The target is the catalytic region of an alpha amylase from the Bacteroidota/Chlorobiota group.

Target sequence: MKKLYIALLAAVVATSTYAQEQEVSQSWSSNRPDGHAPISVMGDHTHKKGEFMFSYRYMNMQMNDLKRGNDDVSFDSVLLPNGGEYMVTPTDMPMNMHMLGGMYAVSDKVTLEAMLGYTSMDMEHLTAMGGTFSTASSGITDLKLSALYTVFNKNRQQLHGKVGVSLPTGSIDEMDVTPVSNGNEVILPYPMQIGSGTVDALLGATFLWQTDRFSGGNQVNGVIRTGTNDRDYRLGNVYSLDNWIAYKTADWISFSARVKGSVVSEIDGANPDLNPLMVITADTRNSGGTYIDGGLGFNLYAYKGALKNVRLGVEVATPLLQDVNGVQLKRKETVTVGLQYSL

The site is made mostly of loops, and the design facing it is a 92-residue minibinder.

Starting binder sequence: DKKTKLKRELQRDLVKLYKEYKKNGNKNKFLKDLKKQIKKFFKEMDDDDEDMQKDFEKLLKKYGDFLDSFGDDDDGDDLFFYFMYNLMNIIR

Predicted structure:
């Protein structure tokens, strides 16, 4: 009786171990709607040797009202003569970005990525006298080139690193006509410029996991500026930690939640053609900060048929915290929509 | 830092003068008070840059002429903003 009981326990342990070994041998798979991160996350996945992916993203960020540190403040509080120090404040700035991306895997461990965008911005202003005026800028962004290295892909988990460069293809020479320029163009303040003007290092790491119905990831990124641009300043470094979870509702749709923390350093140096006394956006003390954003989104995946390997992603993100240096425009909602296609 | 404080004080004082002018309409007093405040600023800066002071006097004359030509309409605020922008660039 004891020998039979022992034999039965050994059989149960053996079958349980076999099931665990089969489960452990599975690799992380992109062949599901949540095989890509929420659409706002870039460099989130790698490809198999010879695979190519094209992506297009549209992003709209709304910005209006002001923050001083973590506090909402009025426009009058930044304007002369009573409470503020400036002649001009921005009041709103919608920002639109179109971004093209391409990935190509030269091996099962190395995926190359290139990204180039087109940004447009329209900024409304209020003067200390009560008048308003608008400025606009648009242009191509800095070209980003990266290599993604797969460290491991096993047990339904993947880790990859990123090393890249951002090339200063975006303009830092954007100008516009204002009420004060008498028909002449003047250099626009820092938020209205398109690029960094520097060669920047791109560093990152991404961890991915999945179960039968859930997936998620964590991504760290760093943008590290090198040198000083031709207008005598350097944008702040950017550090971020992006965290998401997704639920695969069906083979063609998943839903996601995301929380991103980021730190942007203050601008170093100053553009000599800007006067920091006139407008908050020309004063480098009013640059950088700490941000926490929350996002909700969904991914659509065509896994068969005429549109096979086409993906559509949508996300709406909102600030949960923004603690800015000095005084800056308050961020509102960001909407991101993207199309991706793998070959 | 001390020079930056003086520049911010000048800016504040000139905006106060302009807002007073908007209420009372006394252009001659406004331009006189502007000139007085800017001369006080140059004295407090301990800066004898004659080219800067000549540039200021040209700007003030030009602004006075603009007020005579355009001053009573919606353009008055834009003219003052033009003056302040150019002044702050002169004294940068």
């Amino acid at each position: 009786m004891k020998k039979l009981y022992i034999a039965l326990l050994a059989a149960v342990v053996a079958t349980s171990t076999y099931a665990q070994e089969q489960e452990v041998s599975q690799s992380w798979s992109s062949n599901r709607p949540d095989g890509h991160a929420p659409i706002s996350v870039m460099g989130d996945h790698t490809h198999k040797k010879g695979e190519f992916m094209f992506s297009y993203r549209y992003m709209n960020m709304q910005m209006n009202d002001l923050k001083r540190g973590n506090d909402d403040v009025s426009f009058d509080s930044v304007l002369l003569p009573n409470g503020g120090e400036y002649m001009v404040t921005p009041t709103d700035m919608p920002m639109n970005m179109h971004m093209l991306g391409g990935m190509y895997a030269v091996s099962d461990k190395v995926t190359l990525e290139a990204m180039l965008g087109y940004t447009s911005m329209d900024m409304e202003h209020l003067t200390a006298m009560g008048g308003t005026f608008s400025t606009a800028s648009s242009g191509i962004t800095d070209l980003k080139l990266s290599a993604l290295y797969t460290v491991f892909n096993k047990n339904r988990q993947q880790l990859h690193g990123k090393v890249g460069v951002s090339l200063p293809t975006g303009s830092i020479d954007e100008m516009d006509v204002t009420p004060v320029s008498n028909g002449n163009e003047v250099i626009l303040p820092y938020p209205m410029q398109i690029g960094s003007g520097t060669v920047d290092a791109l560093l990152g790491a991404t961890f991915l996991w999945q179960t039968d119905r859930f997936s998620g990831g964590n991504q760290v990124n760093g943008v590290i500026r090198t040198g000083t641009n031709d207008r005598d300043y350097r944008l702040g470094n950017v550090y971020s930690l992006d965290n998401w979870i997704a639920y695969k509702t069906a083979d063609w749709i998943s839903f996601s939640a995301r929380v991103k923390g980021s730190v942007v350093s203050e601008i170093d140096g100053a553009n000599p053609d800007l006067n920091p006394l006139m407008v908050i956006t020309a004063d480098t003390r009013n640059s950088g900060g700490t941000y926490i954003d929350g996002g909700l989104g969904f991914n659509l995946y065509a896994y068969k048929g005429a549109l096979k390997n086409v993906r559509l992603g949508v996300e709406v993100a909102t600030p949960l915290l923004q603690d800015v240096n000095g005084v800056q425009l308050k961020r509102k909602e960001t909407v991101t929509v993207g199309l991706q296609y793998s070959l | 830092d001390k020079k930056t404080k003086l520049k911010r004080e000048l800016q504040r004082d000139l905006v106060k003068l302009y807002k007073e002018y908007k209420k009372n309409g006394n252009k001659n007093k406004f331009l006189k008070d502007l000139k007085k405040q800017i001369k006080k600023f140059f004295k407090e800066m301990d800066d004898d840059d004659e080219d800067m002071q000549k540039d200021f006097e040209k700007l003030l004359k030009k602004y006075g002429d603009f007020l005579d030509s355009f001053g009573d309409d919606d353009d008055g605020d834009d003219l003052f903003f033009y003056f302040m922008y150019n002044l702050m660039n002169i004294i940068r």

Much of the target's surface here is nonpolar, including Leu80, Pro81, Met87, Met129, Val180, Leu277 and Met278, with charges at Glu85, Asp283 and Arg285. The binder meets it with helices 1 and 4. All structures and binding changes described here come from a model's prediction of each variant's interface, and none is measured.

## Variant 1: p.Val15Leu

From what the model says, p.Val15Leu likely diminishes binding. Binder Val15, on helix 1, rests against target Leu80, Pro81 and Met87. Leucine, one carbon larger, keeps those neighbours and reaches target Met129. Elsewhere, though, binder Lys19 and Met84 lose their packing against target Pro81 and Met87, respectively, and the backbone of binder Met88 loses its hydrogen bond to target Asn275. In this setting, the extra bulk may shift how the helices sit. The starting design remains the running best.

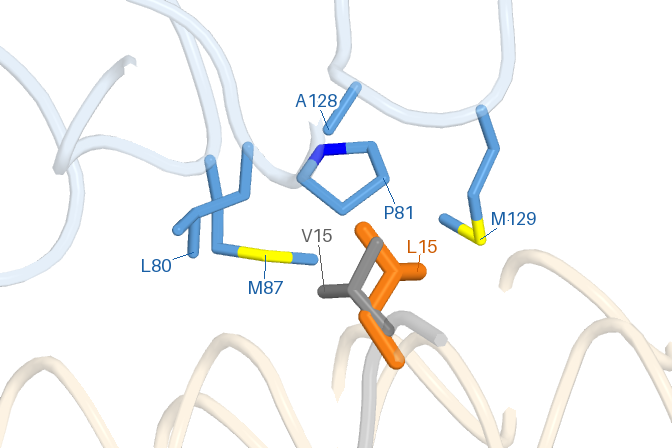
The p.Val15Leu mutation, with the old side chain gray, the new one orange, and target Leu80, Pro81, Met87 and Met129 blue. Each close-up shows one of several predicted models, with close polar atoms joined by dashes; some don't hold up in repeat predictions, and the text doesn't count them.

## Variant 2: p.Tyr85Asn

Modelling suggests that, with p.Tyr85Asn, the binder roughly retains its affinity. The tyrosine on helix 4 spans target Val180 and Met278, whereas the small, polar asparagine reaches only Val180. Other contacts come and go: target Leu277, for instance, loses binder Lys7 but gains binder Met88. These exchanges may offset the missing ring. Tyrosine stays.

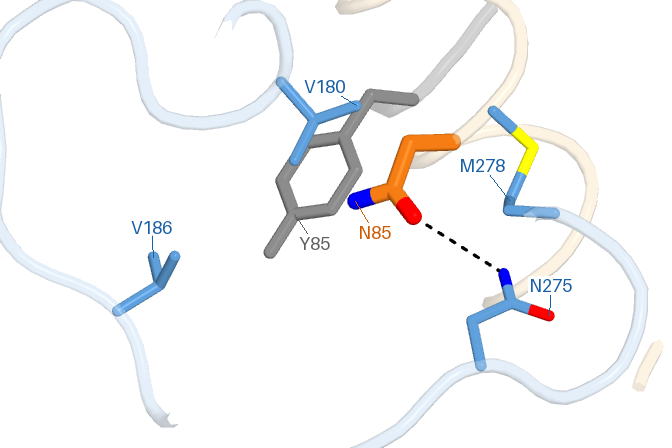
The p.Tyr85Asn mutation beside target Val180, Val186, Asn275 and Met278.

## Variant 3: p.Arg8Val, p.Gln11Ile and p.Arg92Asn

When it comes to p.Arg8Val, p.Gln11Ile and p.Arg92Asn together, predicted binding gets far worse. On helix 1, binder Arg8 forms salt bridges with target Glu85 and Asp283, and binder Gln11 hydrogen-bonds to the backbone of target Leu277. The binder's terminal Arg92 bonds to the backbone of target Pro272.

Valine and isoleucine side chains cannot make such polar links, and asparagine has much less reach than arginine. However, the model cannot place this variant reliably, so its new contacts are unknown, and no single mutation can take the blame. All three are dropped.

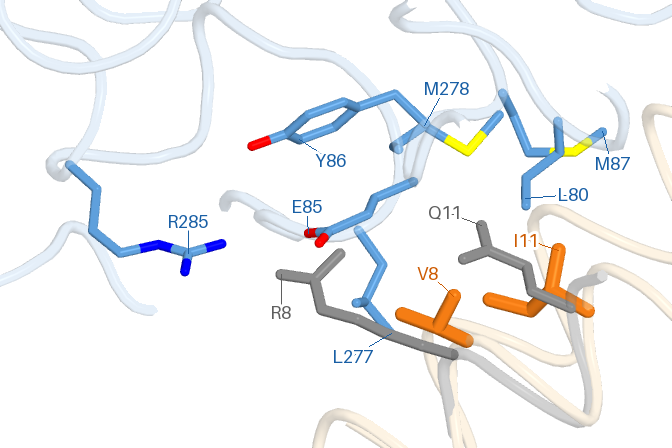
The p.Arg8Val and p.Gln11Ile mutations, with target Leu80, Glu85, Met87, Leu277 and Arg285.

## Variant 4: p.Lys7Leu

In the p.Lys7Leu variant, predicted recognition of the target is about equal to that of the running best. Either side chain leans from helix 1 onto target Leu277, so the hydrocarbon stem of lysine probably already supplies what leucine offers. Binder Arg92 gains a hydrogen bond to the backbone of target Leu274, while binder Met88 loses its bond to target Asn275. Lysine is kept.

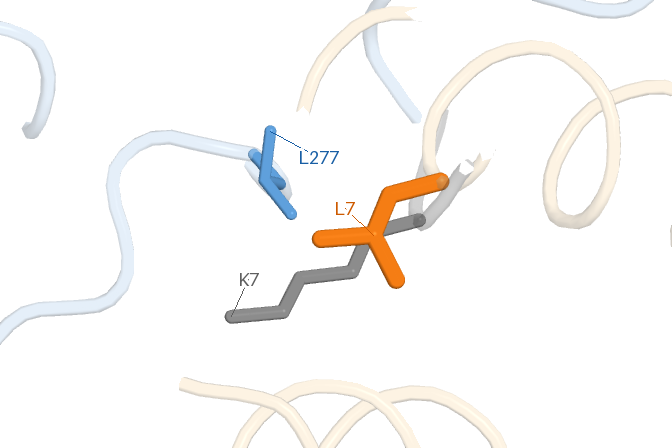
The p.Lys7Leu mutation next to target Leu277.

## Variant 5: p.Lys19Phe

Weighed against the running best, the p.Lys19Phe variant is predicted to bind better. The lysine on helix 1 touches target Pro81 and hydrogen-bonds to the backbone of target Ala128. Phenylalanine gives up that bond but lies against both Pro81 and Met129 of the target. Proline and methionine are good partners for an aromatic ring, and covering them plausibly outweighs the lost bond. This becomes the running best.

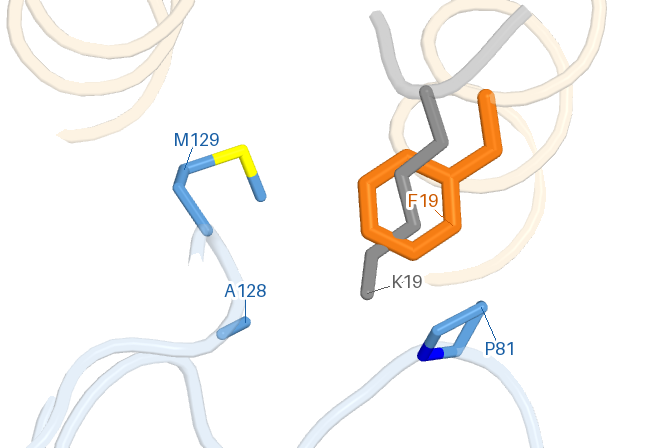
The p.Lys19Phe mutation among target Pro81, Ala128 and Met129.

## Variant 6: p.Tyr18His

For p.Tyr18His, the model expects binding to hold. Binder Tyr18, on helix 1, lies against target Met129, which the smaller histidine only grazes. That contact seems to matter little, perhaps because binder Phe19 also covers the methionine. The running best is unchanged.

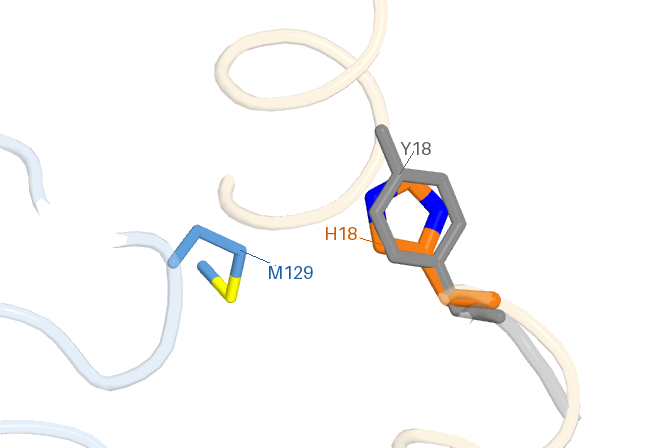
The p.Tyr18His mutation beside target Met129.

## Variant 7: p.Arg8His

According to the model, p.Arg8His likely weakens binding. Histidine preserves the packing of helix 1 against target Glu85 and Leu277, but it is shorter and mostly neutral, and the salt bridges to target Glu85 and Asp283 disappear. A new hydrogen bond from binder Gln11 to the backbone of target Glu85 apparently fails to compensate. Arginine's charge and reach seem to matter, which also fits variant 3. Arginine stays.

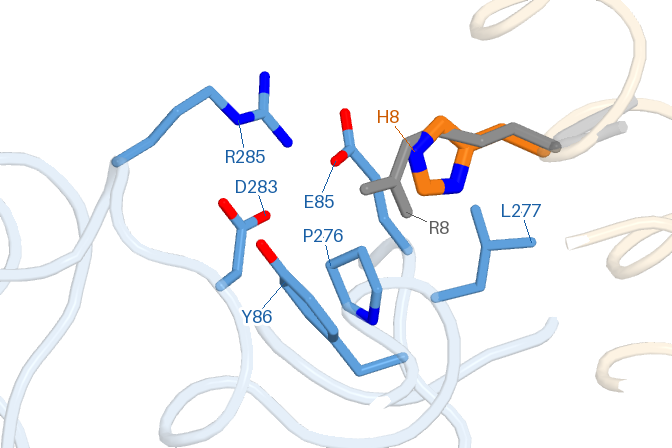
The p.Arg8His mutation, with target Glu85, Leu277, Asp283 and Arg285.

## Variant 8: p.Tyr82Phe

Modelling suggests that the binder keeps about the same affinity upon p.Tyr82Phe. The tyrosine on helix 4 only brushes target Val180; without its hydroxyl, the ring settles against that valine. The nonpolar pairing is reasonable but brings no clear gain, and the mutation is not carried forward.

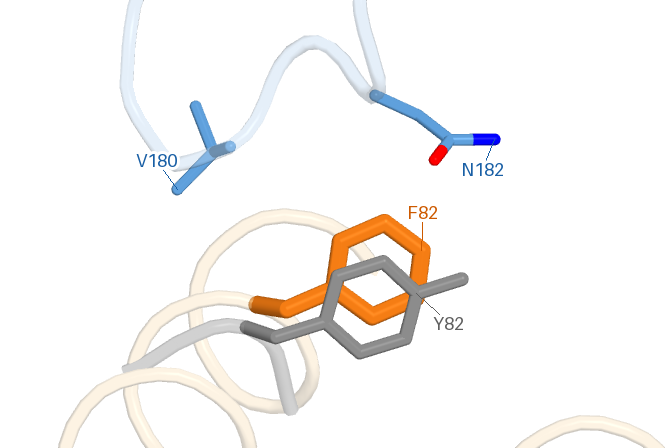
The p.Tyr82Phe mutation near target Val180 and Asn182.

## Variant 9: p.Phe81Leu

With p.Phe81Leu, computed binding to the target gets better. Binder Phe81 projects from helix 4 among target Met87, Val88, Thr127 and Val180. Leucine lets go of target Val88, keeps the others and picks up target Met129. A smaller side chain may fit more easily where these strands and loops meet. The mutation joins the running best.

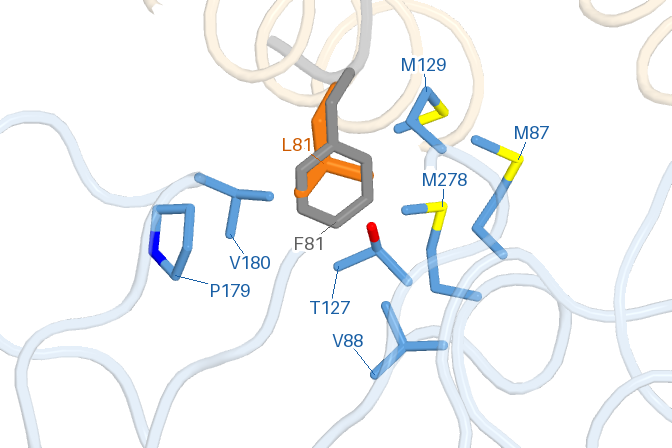
The p.Phe81Leu mutation among target Met87, Val88, Thr127, Met129 and Val180.

## Variant 10: p.Lys7Arg

In the p.Lys7Arg variant, modelled recognition is on a par with the running best. Arginine keeps the positive charge and the contact with target Leu277. Lysine, leucine and arginine all serve at this helix 1 position, suggesting that a stretch of hydrocarbon is enough. Lysine again stays.

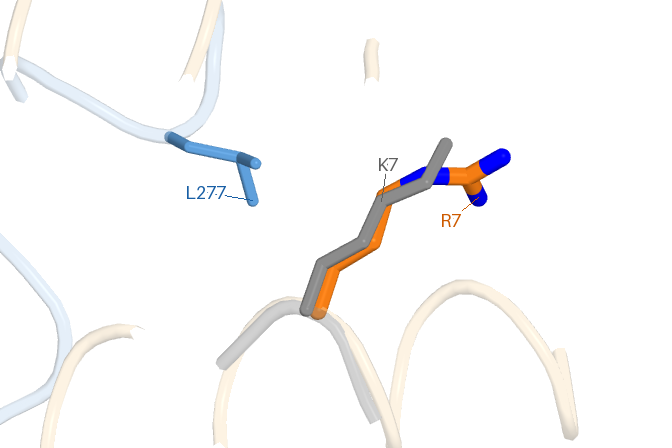
The p.Lys7Arg mutation alongside target Leu277.

## Variant 11: p.Leu81His

Set against the running best, p.Leu81His is predicted to bind about equally well. Histidine keeps target Met129 and Val180 but loses target Met87 and Thr127, while neighbouring binder Tyr82 gains contact with that valine. Since a polar ring does as well as leucine, the earlier gain over phenylalanine may owe more to size than to hydrophobicity. Leucine is retained.

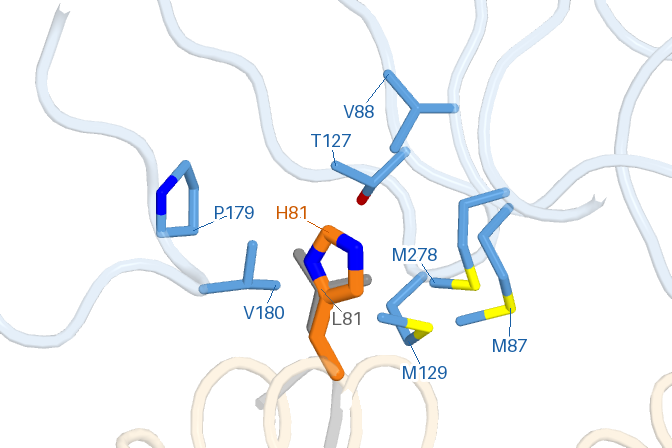
The p.Leu81His mutation, with target Met87, Thr127, Met129 and Val180.

## Variant 12: p.Phe70Leu

For p.Phe70Leu, the model expects binding to rise. This position lies in a binder loop, where neither side chain makes lasting contact with the target. On helix 4, binder Asp78 gains contact with target Pro179, and binder Leu81 loses target Val180. The contacts do not explain the improvement, though an indirect adjustment of the helix is possible. The mutation is carried forward.

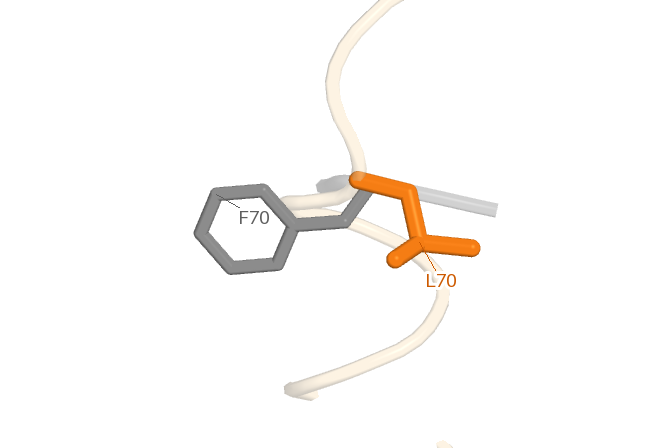
The p.Phe70Leu mutation, with no target residue near enough to draw.

## Variant 13: p.Gln11Met, p.Val15Leu and p.Lys16Met

Going by the model, combining p.Gln11Met, p.Val15Leu and p.Lys16Met likely enhances binding. All three lie on helix 1. Binder Met11 trades glutamine's hydrogen bond to target Leu277 for packing against it, while still touching target Leu80 and Met87. Binder Leu15 again adds target Met129, and binder Met16 takes over lysine's contact with target Pro81. On helix 4, binder Leu81 and Met84 gain target Pro179 and Met278, respectively.

A more continuous nonpolar face plausibly suits this patch. Yet p.Val15Leu alone is unfavourable in the starting design, so either its effect depends on its surroundings or the other mutations outweigh it. None can be credited individually, and all three enter the running best.

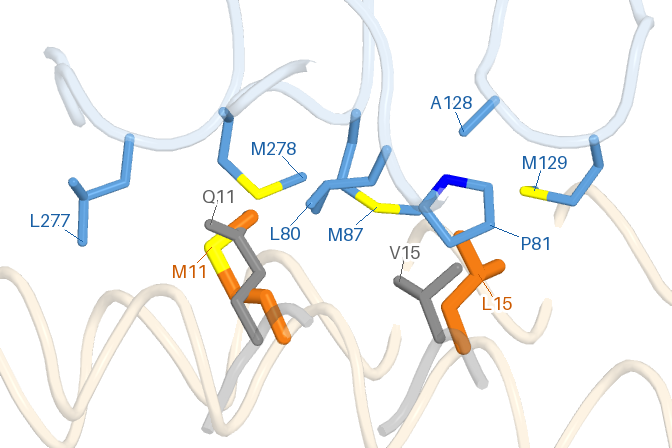
The p.Gln11Met and p.Val15Leu mutations, with target Leu80, Pro81, Met87, Met129 and Leu277.

## Variant 14: p.Phe80Gln

Modelling suggests that p.Phe80Gln costs the binder affinity. The phenylalanine on helix 4 rests on target Met129, whereas polar glutamine finds no stable partner. Binder Met11, Asp77 and Asp78 also lose their respective contacts with target Met87, Met129 and Pro179. Binder Met84 now reaches target Met129 and binder Tyr85 hydrogen-bonds to target Thr127, but these apparently cannot replace the lost packing. Phenylalanine stays.

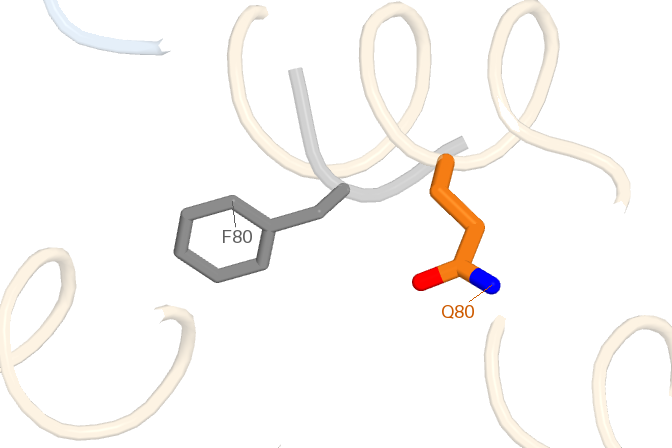
The p.Phe80Gln mutation, with the old binder laid onto the new pose and no target residue near enough to draw.

## What this target wants from a binder

The overall best is variant 13, carrying p.Gln11Met, p.Val15Leu, p.Lys16Met, p.Lys19Phe, p.Phe70Leu and p.Phe81Leu. It is predicted to bind far better than the starting design, and its interface is modelled with confidence.

Final binder sequence: DKKTKLKRELMRDLLMLYFEYKKNGNKNKFLKDLKKQIKKFFKEMDDDDEDMQKDFEKLLKKYGDFLDSLGDDDDGDDLFLYFMYNLMNIIR

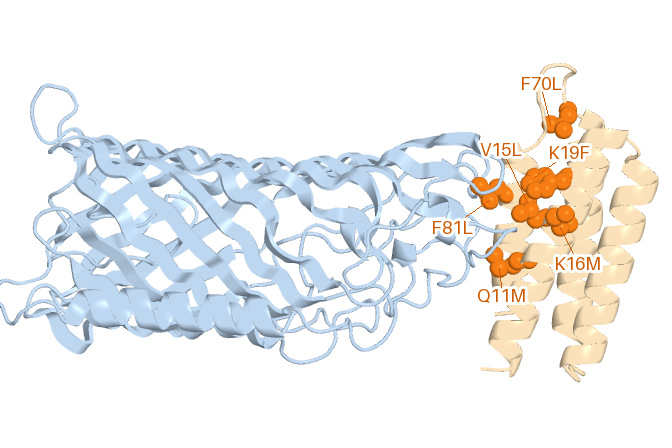
The final complex, with the target pale blue, the binder pale orange and the side chains that differ from the start as orange spheres.

The predictions favour broad nonpolar coverage of target Leu80, Pro81, Met87, Met129 and Leu277. On binder helix 1, that means an aromatic ring at position 19 and the combination of Met11, Leu15 and Met16, alongside Arg8, which retains its salt bridge to target Glu85. On helix 4, they favour phenylalanine at 80 against target Met129 and something smaller at 81, where leucine and histidine do comparably. Leucine at binder position 70 helps for reasons that remain unclear.

Binder positions 7, 18, 82 and 85 tolerate the replacements tried, without gain. The changes to avoid, on these predictions, are removing the long, positive side chain at binder position 8, exchanging the ring at 80 for a polar amide, and enlarging position 15 alone in the starting design.